# A minibinder on the strands and loops of a DUF1883 protein

The binder covers a patch of β-strands and adjoining loops on a DUF1883 domain-containing protein from Pseudomonadota. This surface combines aromatic and small nonpolar side chains with exposed backbone and charged residues.

Target sequence: MKFLHTREHLEEGDVVVVQCSHQCNVRLTTDTNFSRFKQGGRHEYFGGFYKMLPARIAAPSTGYWNITIDIGGGSATITHSINIIRNS

Starting binder sequence: SEEEEKELNALINKLVEIKKKYAKDGKGFDEEMKKAIKEMAKKFLKAYKKAKSKKELKKVVEKFYPFLSNVVNGELSTEELADILWEDKKSQ

This is the structural model for those sequences.
């Protein structure tokens, strides 16, 4: 499945703001669960499918988080932006 | 304290149950993810306990919504989530 990915160091309470040209899945995962996601396995994540954009997702703890964006396997060209609001 | 830890675990489990009910894939959190949400859940718990009315709880839910909505898969409005949590709080 095609997906967009960035790995960011976030502090607890930082808000990830995702703009996207399409309604999309936006997921925040640990490194372990990102590896499971890439392998097509069961994985756990924050976020989900966002019908209203921008998506706003709070980092639940300080550390590295994997931000992924996908539209469920379609081939549409999507445009996006990811901005992080630092609230510490 | 041991009592605060019990309350935090109960809150986390309640959020997981709500996620399972409303999320399409019905998934819980493994121990790594539970650990990762602990500090935000702790902050939410403190504010949740202080709310003495549904209106106050709604404001708490609004403040924490970027965290709460992501836990429950974005399918619940602030109002719906506050209703669910208020009924649970009253039943304690």
């Amino acid at each position: 499945m095609k997906f967009l990915h960035t790995r960011e160091h976030l502090e607890e309470g930082d808000v990830v703001v995702v703009q996207c040209s399409h309604q999309c899945n936006v997921r925040l995962t640990t490194d372990t669960n990102f590896s499971r996601f890439k392998q097509g396995g069961r994985h756990e994540y924050f976020g989900g499918f966002y019908k209203m954009l921008p998506a706003r997702i709070a980092a639940p703890s300080t550390g590295y988080w994997n931000i992924t964006i996908d539209i469920g396997g379609g081939s549409a060209t999507i445009t996006h932006s990811i901005n992080i609001i630092r609230n510490s | 304290s041991e009592e605060e830890e019990k309350e935090l675990n109960a809150l986390i489990n309640k959020l997981v149950e709500i996620k399972k009910k409303y999320a399409k894939d019905g998934k819980g959190f493994d121990e790594e993810m539970k650990k990762a949400i602990k500090e935000m859940a702790k902050k939410f718990l403190k504010a949740y306990k202080k709310a003495k009315s549904k209106k106050e709880l709604k404001k708490v839910v609004e403040k924490f919504y970027p965290f709460l909505s992501n836990v429950v898969n974005g399918e619940l409005s602030t109002e719906e989530l506050a209703d669910i949590l208020w009924e649970d709080k009253k039943s304690q």

Every structure and binding effect here is a computed estimate, presumably sensible but never measured.

The binder's second helix lies against target Glu12, Phe46, Pro60 and Trp65, and the loop before it approaches target Arg42 and Glu44. Its third helix forms backbone hydrogen bonds with target Gly47 and Ala58. Each variant is made from, and compared with, the parent sequence, meaning the best design so far.

## The second and third helices

E32I in the second helix and N70R in the third give a variant predicted to bind more weakly, so neither is kept. In the parent, binder Glu32 hydrogen-bonds to target Thr30 and Thr32, while binder Asn70 lies against target Phe46, Gly47 and Ile57. The variant cannot be placed reliably on the target. Lost hydrogen bonds or a poorly accommodated arginine could be responsible.

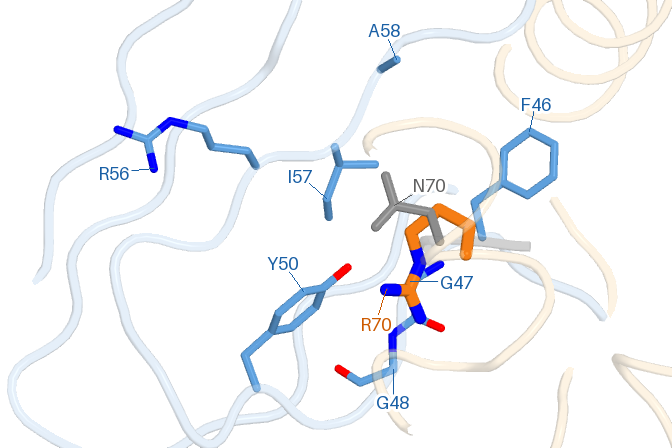
N70R, overlaid on the parent's pose near target Phe46, Gly47 and Ile57, with the old side chain gray, the new one orange and target residues blue. Throughout, dashed lines are the polar contacts of just the one model drawn; only those that persist from model to model count as bonds in the text.

With M40K and N70F, again one in each helix, the modelled interface is about as good as before, and the parent stays. Binder Lys40 forms a salt bridge with target Glu12 but gives up methionine's contact with target Pro60. Binder Phe70 touches target Phe46 but lacks asparagine's hydrogen bonds to target Gly47 and Tyr50. Gains and losses may cancel.

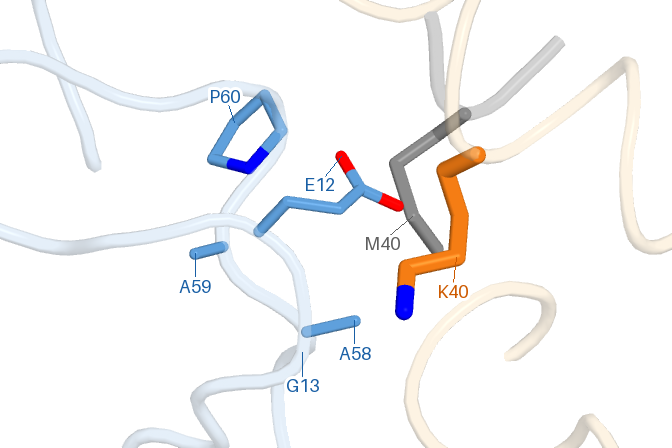
M40K beside target Glu12, Ala58 and Pro60.

M33L, in the second helix, leaves predicted binding essentially unchanged and is not retained. Methionine rests on target Glu44 and Tyr45, and leucine on Glu44 and Phe46, so either nonpolar side chain seems able to cover this loop.

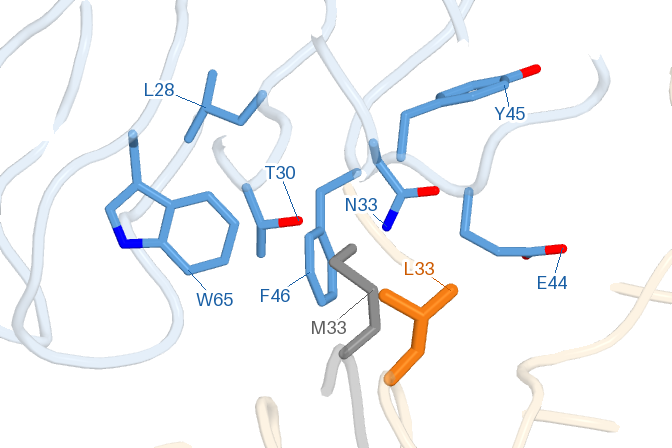
M33L near target Glu44, Tyr45 and Phe46.

## The loops flanking the helices

N73L, just beyond the third helix, is expected to bind about as well as the parent, which stands. Asparagine only grazes the target, whereas leucine settles against target Gly47 and Gly48. Losses elsewhere, including the salt bridge from binder Asp30 to target Arg36, may offset that packing.

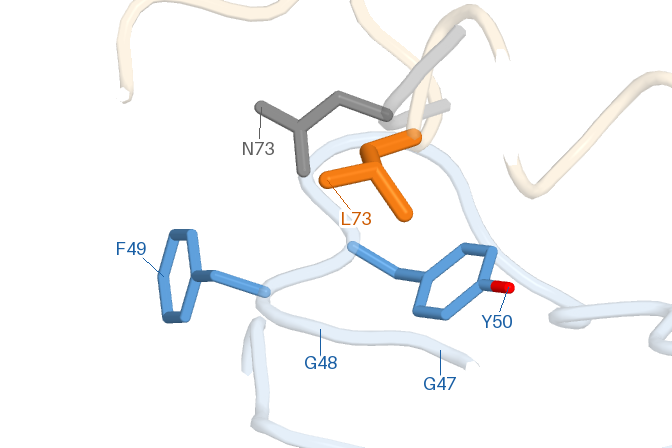
N73L near target Gly47 and Gly48, with the parent overlaid on the variant's pose.

Pairing the loop mutation F29R with N70V makes no clear difference to predicted binding, and neither carries forward. Binder residue 29 trades aromatic contact with target Phe46 for contact with Glu44. Binder Val70 fits against target Phe46, Ile57 and Ala58, a sensible nonpolar setting, but the backbone hydrogen bond to target Gly47 disappears.

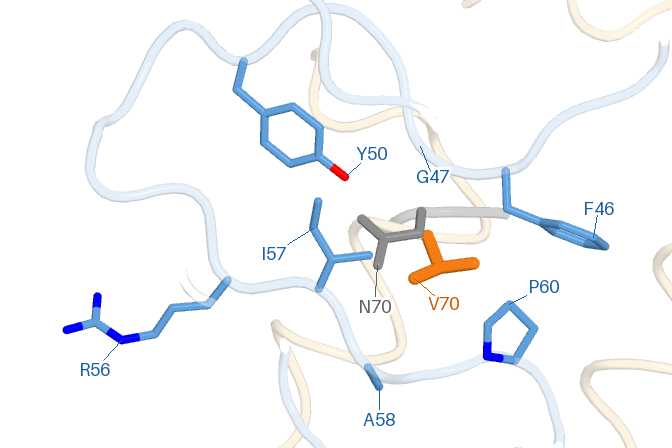
N70V among target Phe46, Ile57 and Ala58.

## The helix faces, from target Glu12 to Trp65

With E39N in the second helix and N70G in the third, the modelled interface improves greatly, and this variant becomes the parent sequence. Binder Glu39 places a negative charge beside target Glu12, whereas neutral Asn39 hydrogen-bonds to it. Binder Gly70 keeps the backbone bond to target Gly47 without a side chain to accommodate. That may let the helix sit closer, as binder Pro66 gains contacts with target Val15 and Arg56. Charge relief and better fit are both plausible, and their shares cannot be separated.

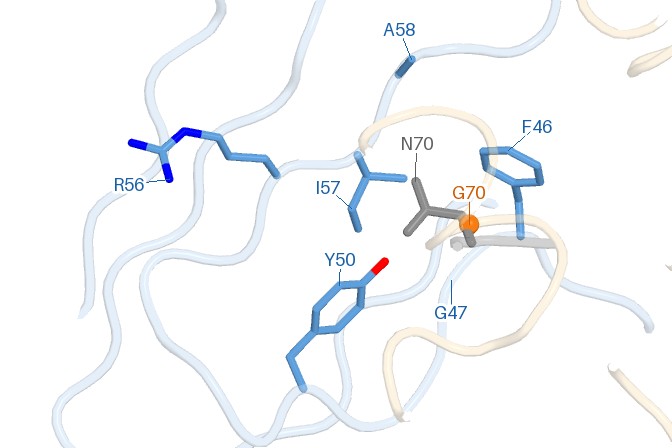
N70G beside target Phe46, Gly47 and Tyr50.

The third-helix variant P66M is predicted to bind far more weakly and is set aside. Binder Pro66 nestles among target Val15, Arg56, Ile57 and Ala58, with a backbone hydrogen bond to Ala58. No dependable pose emerges with methionine, whose longer side chain may not fit against these strands.

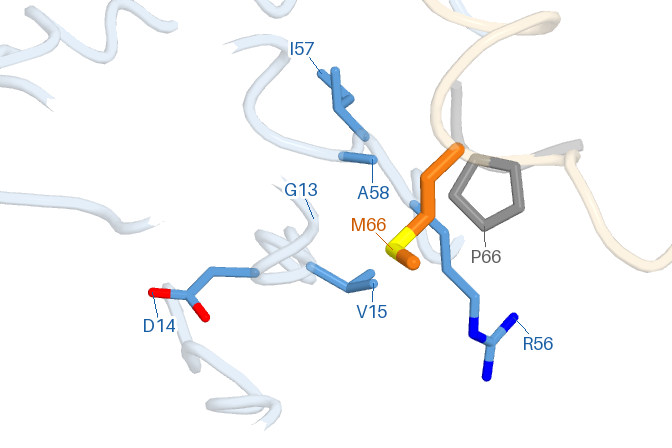
P66M, overlaid on the parent's pose near target Val15, Arg56 and Ala58.

A36L, in the second helix, is expected to make a stronger binder and joins the parent sequence. Alanine contacts target Trp65, while leucine only brushes target Thr30, Pro60, Ser61 and Trp65. Binder Met33 gains contact with target Phe46, suggesting a small packing adjustment, but leucine's own contacts do not explain the gain.

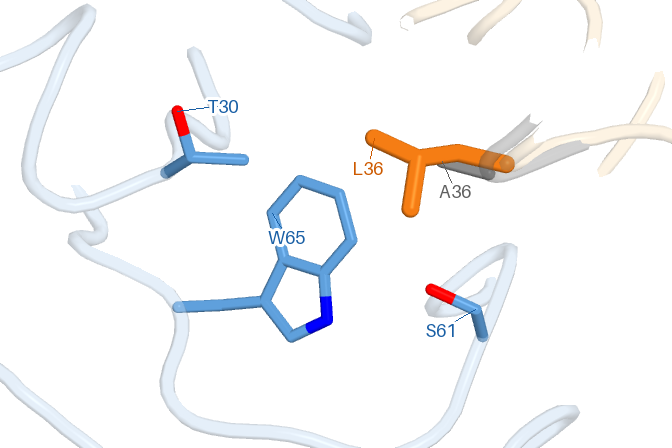
A36L near target Thr30, Ser61 and Trp65.

Predicted binding holds steady with N39K, so asparagine stays. In this parent, binder Asn39 scarcely reaches target Glu12. Lysine lies against that glutamate without forming a salt bridge, which may be why the opposite charge adds little.

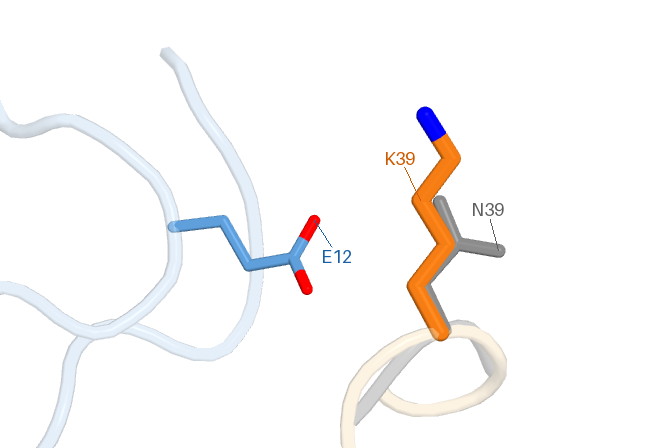
N39K beside target Glu12.

## The third helix and its surroundings

G74F, in the loop after the third helix, neither improves nor worsens the modelled interface and is dropped. Glycine skims target Gly47, Phe49 and Tyr50. The new ring makes only glancing contact with target Phe49, so it apparently buries little surface.

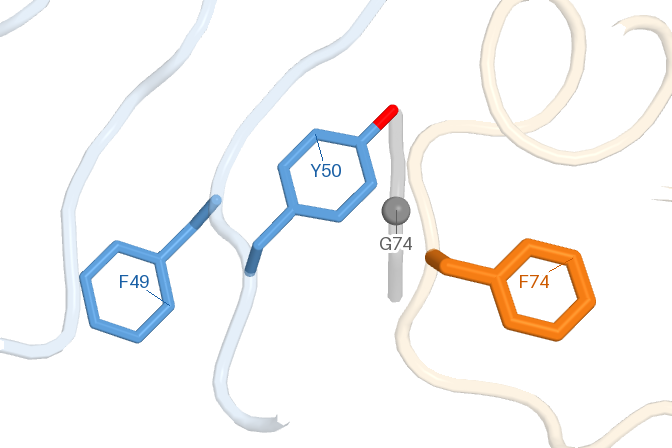
G74F near target Phe49 and Tyr50.

When P66F and V71H enter the third helix together, the modelled interface deteriorates sharply, and the parent is retained. Binder Pro66 fits closely against the target's strands, while binder Val71 hardly meets target Phe46. The variant has no trustworthy placement. Crowding at position 66 would agree with the methionine result, although the more polar histidine may contribute.

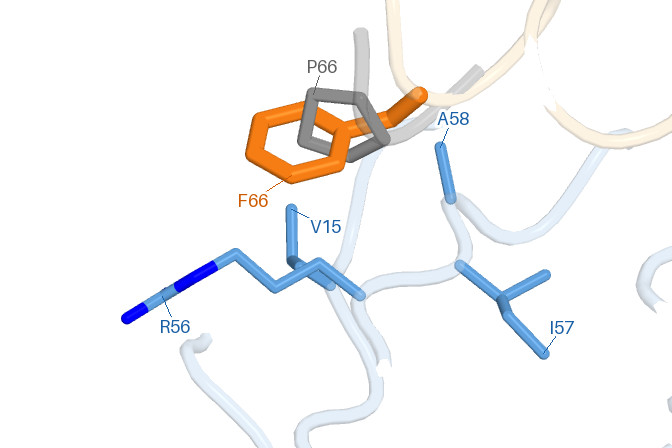
P66F with target Val15, Arg56, Ile57 and Ala58.

P66A is predicted to bind about as tightly as the parent, which keeps its proline. Alanine preserves the contacts with target Val15, Arg56, Ile57 and Ala58, including the backbone hydrogen bond. Compactness therefore seems to matter more here than the proline ring itself.

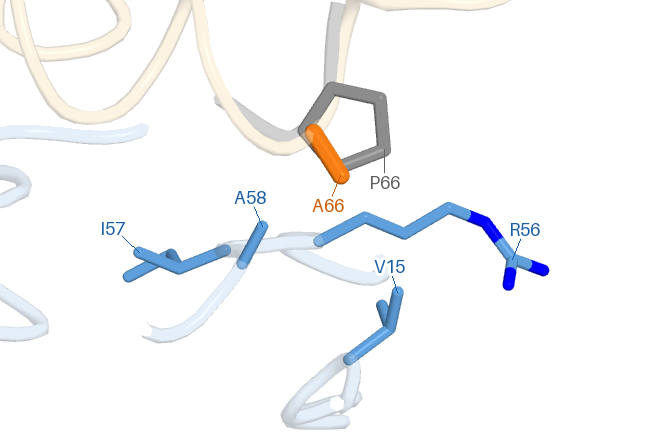
P66A with target Val15, Arg56, Ile57 and Ala58.

The variant combining K43E in the second helix with G70N is expected to be a weaker binder and is not adopted. Binder Lys43 forms a salt bridge with target Glu12, whereas glutamate, matching that residue's charge, finds no lasting contact. Binder Asn70 keeps the backbone bond to target Gly47 and adds contacts with Phe46, Ile57 and Ala58. Extra contacts thus need not mean a better interface: the lost charge pair, the restored bulk or both could be at fault.

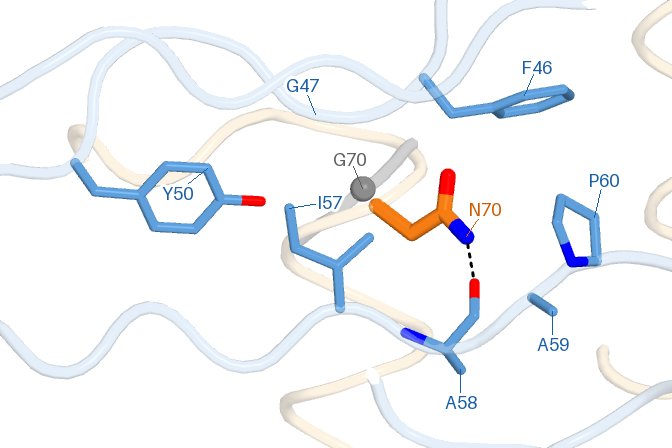
G70N among target Phe46, Gly47, Ile57 and Ala58.

## Along the target from Arg42 to Ala58

K27Q, in the loop before the second helix, has little effect on predicted binding and is left out. Lysine sits near the positive charge of target Arg42, while glutamine hydrogen-bonds to the backbone of target His43. The exchange looks favorable, but water may already screen charges at this edge.

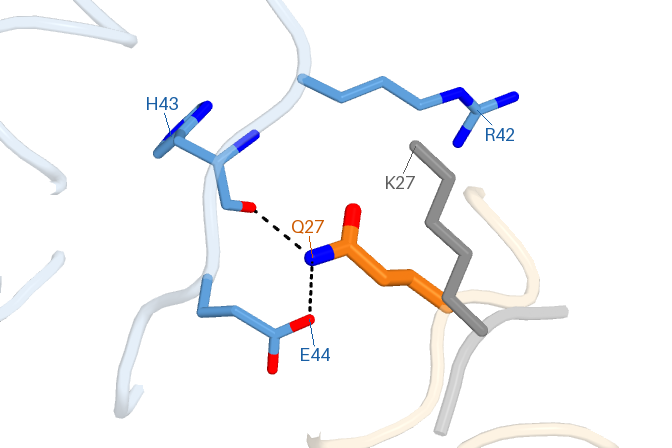
K27Q near target Arg42, His43 and Glu44.

With P66V the modelled interface is comparable to the parent's, and proline again remains. Valine keeps contact with target Arg56 and the backbone bond to Ala58, though it no longer presses against target Val15 or Ile57. A small branched side chain appears tolerable.

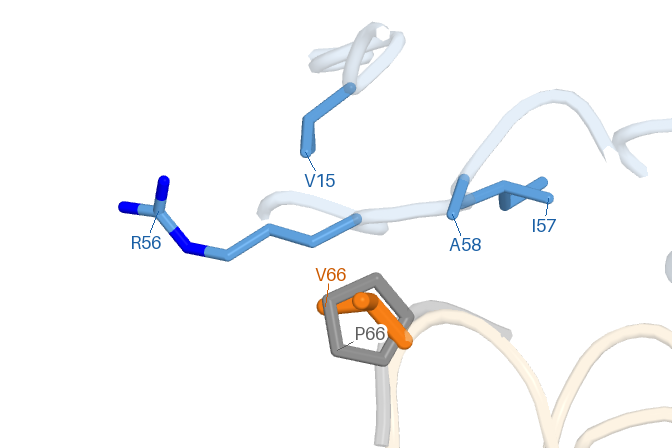
P66V with target Val15, Arg56, Ile57 and Ala58.

The loop variant N73V is expected to be neither stronger nor weaker, leaving the parent in place. Asparagine's hydrogen bond to the backbone of target Gly47 gives way to a faint contact. Binder Lys24 meanwhile meets target Phe49, possibly compensating.

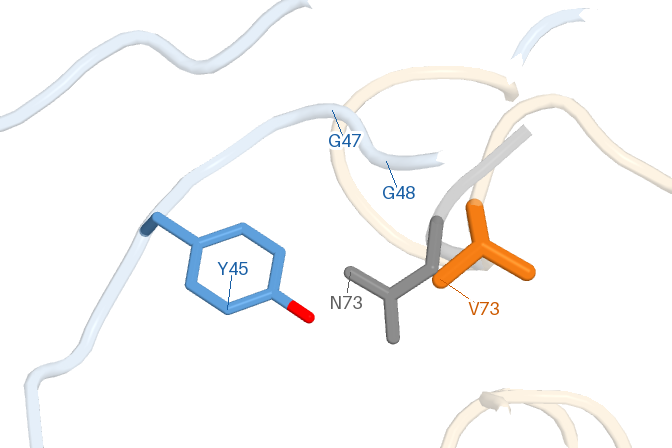
N73V near target Tyr45, Gly47 and Gly48.

N73G is predicted to bind more tightly and is carried forward. Glycine also gives up the hydrogen bond to target Gly47 and makes little contact itself. Elsewhere, binder Lys24 reaches target Phe49, binder Met40 meets target Ala58, and the backbone of binder Ser69 hydrogen-bonds to target Tyr50. Since leucine and valine bring no gain here, glycine's small size or backbone freedom may help its neighbors settle.

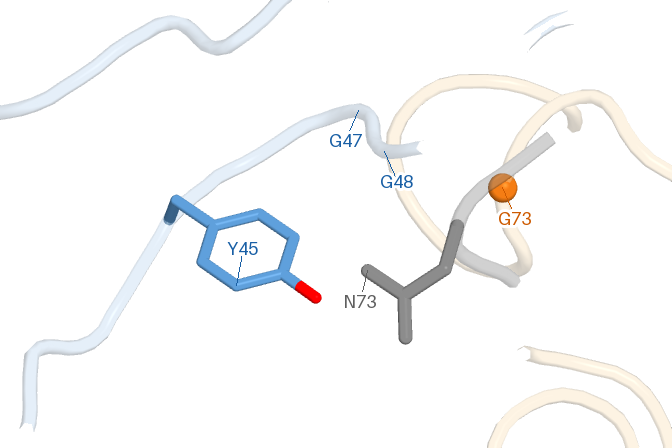
N73G near target Tyr45, Gly47 and Gly48.

## The whole interface

The best design carries A36L, E39N, N70G and N73G, and is predicted to bind far more tightly than the starting binder.

Final binder sequence: SEEEEKELNALINKLVEIKKKYAKDGKGFDEEMKKLIKNMAKKFLKAYKKAKSKKELKKVVEKFYPFLSGVVGGELSTEELADILWEDKKSQ

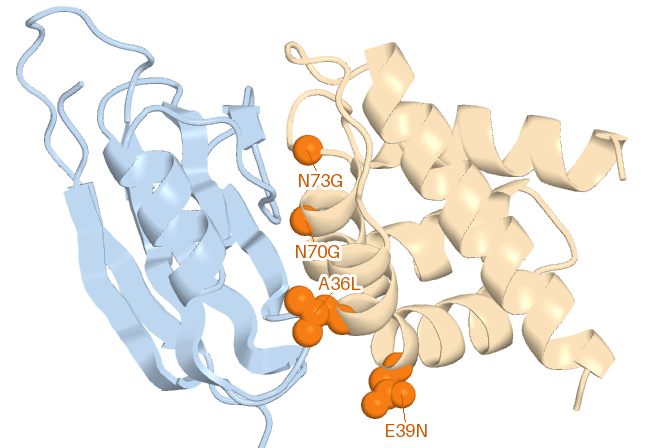
The final complex, with the target pale blue, the binder pale orange and side chains that differ from the start as orange spheres.

The predictions favor a binder that brings its backbone close to this target. Binder residues 66 and 70 make backbone hydrogen bonds with target Ala58 and Gly47, respectively, and binder Gly74 and Glu75 continue the pairing around target Phe49. Position 66 suits proline, alanine or valine. Glycine is favored at 73 and probably at 70, although that position never changes alone.

They also favor nonpolar cover from binder Phe29, Met33 and Ile37 over target Phe46, and from binder Met40 over target Ala58 and Pro60, with leucine preferred to alanine at binder position 36. Facing target Glu12, the preferred designs have lysine at binder position 43 and asparagine or lysine at 39.

The predictions argue against bulky side chains at binder position 66. Less certainly, because the evidence comes from paired mutations, they also disfavor arginine at binder position 70 and acidic residues facing target Glu12.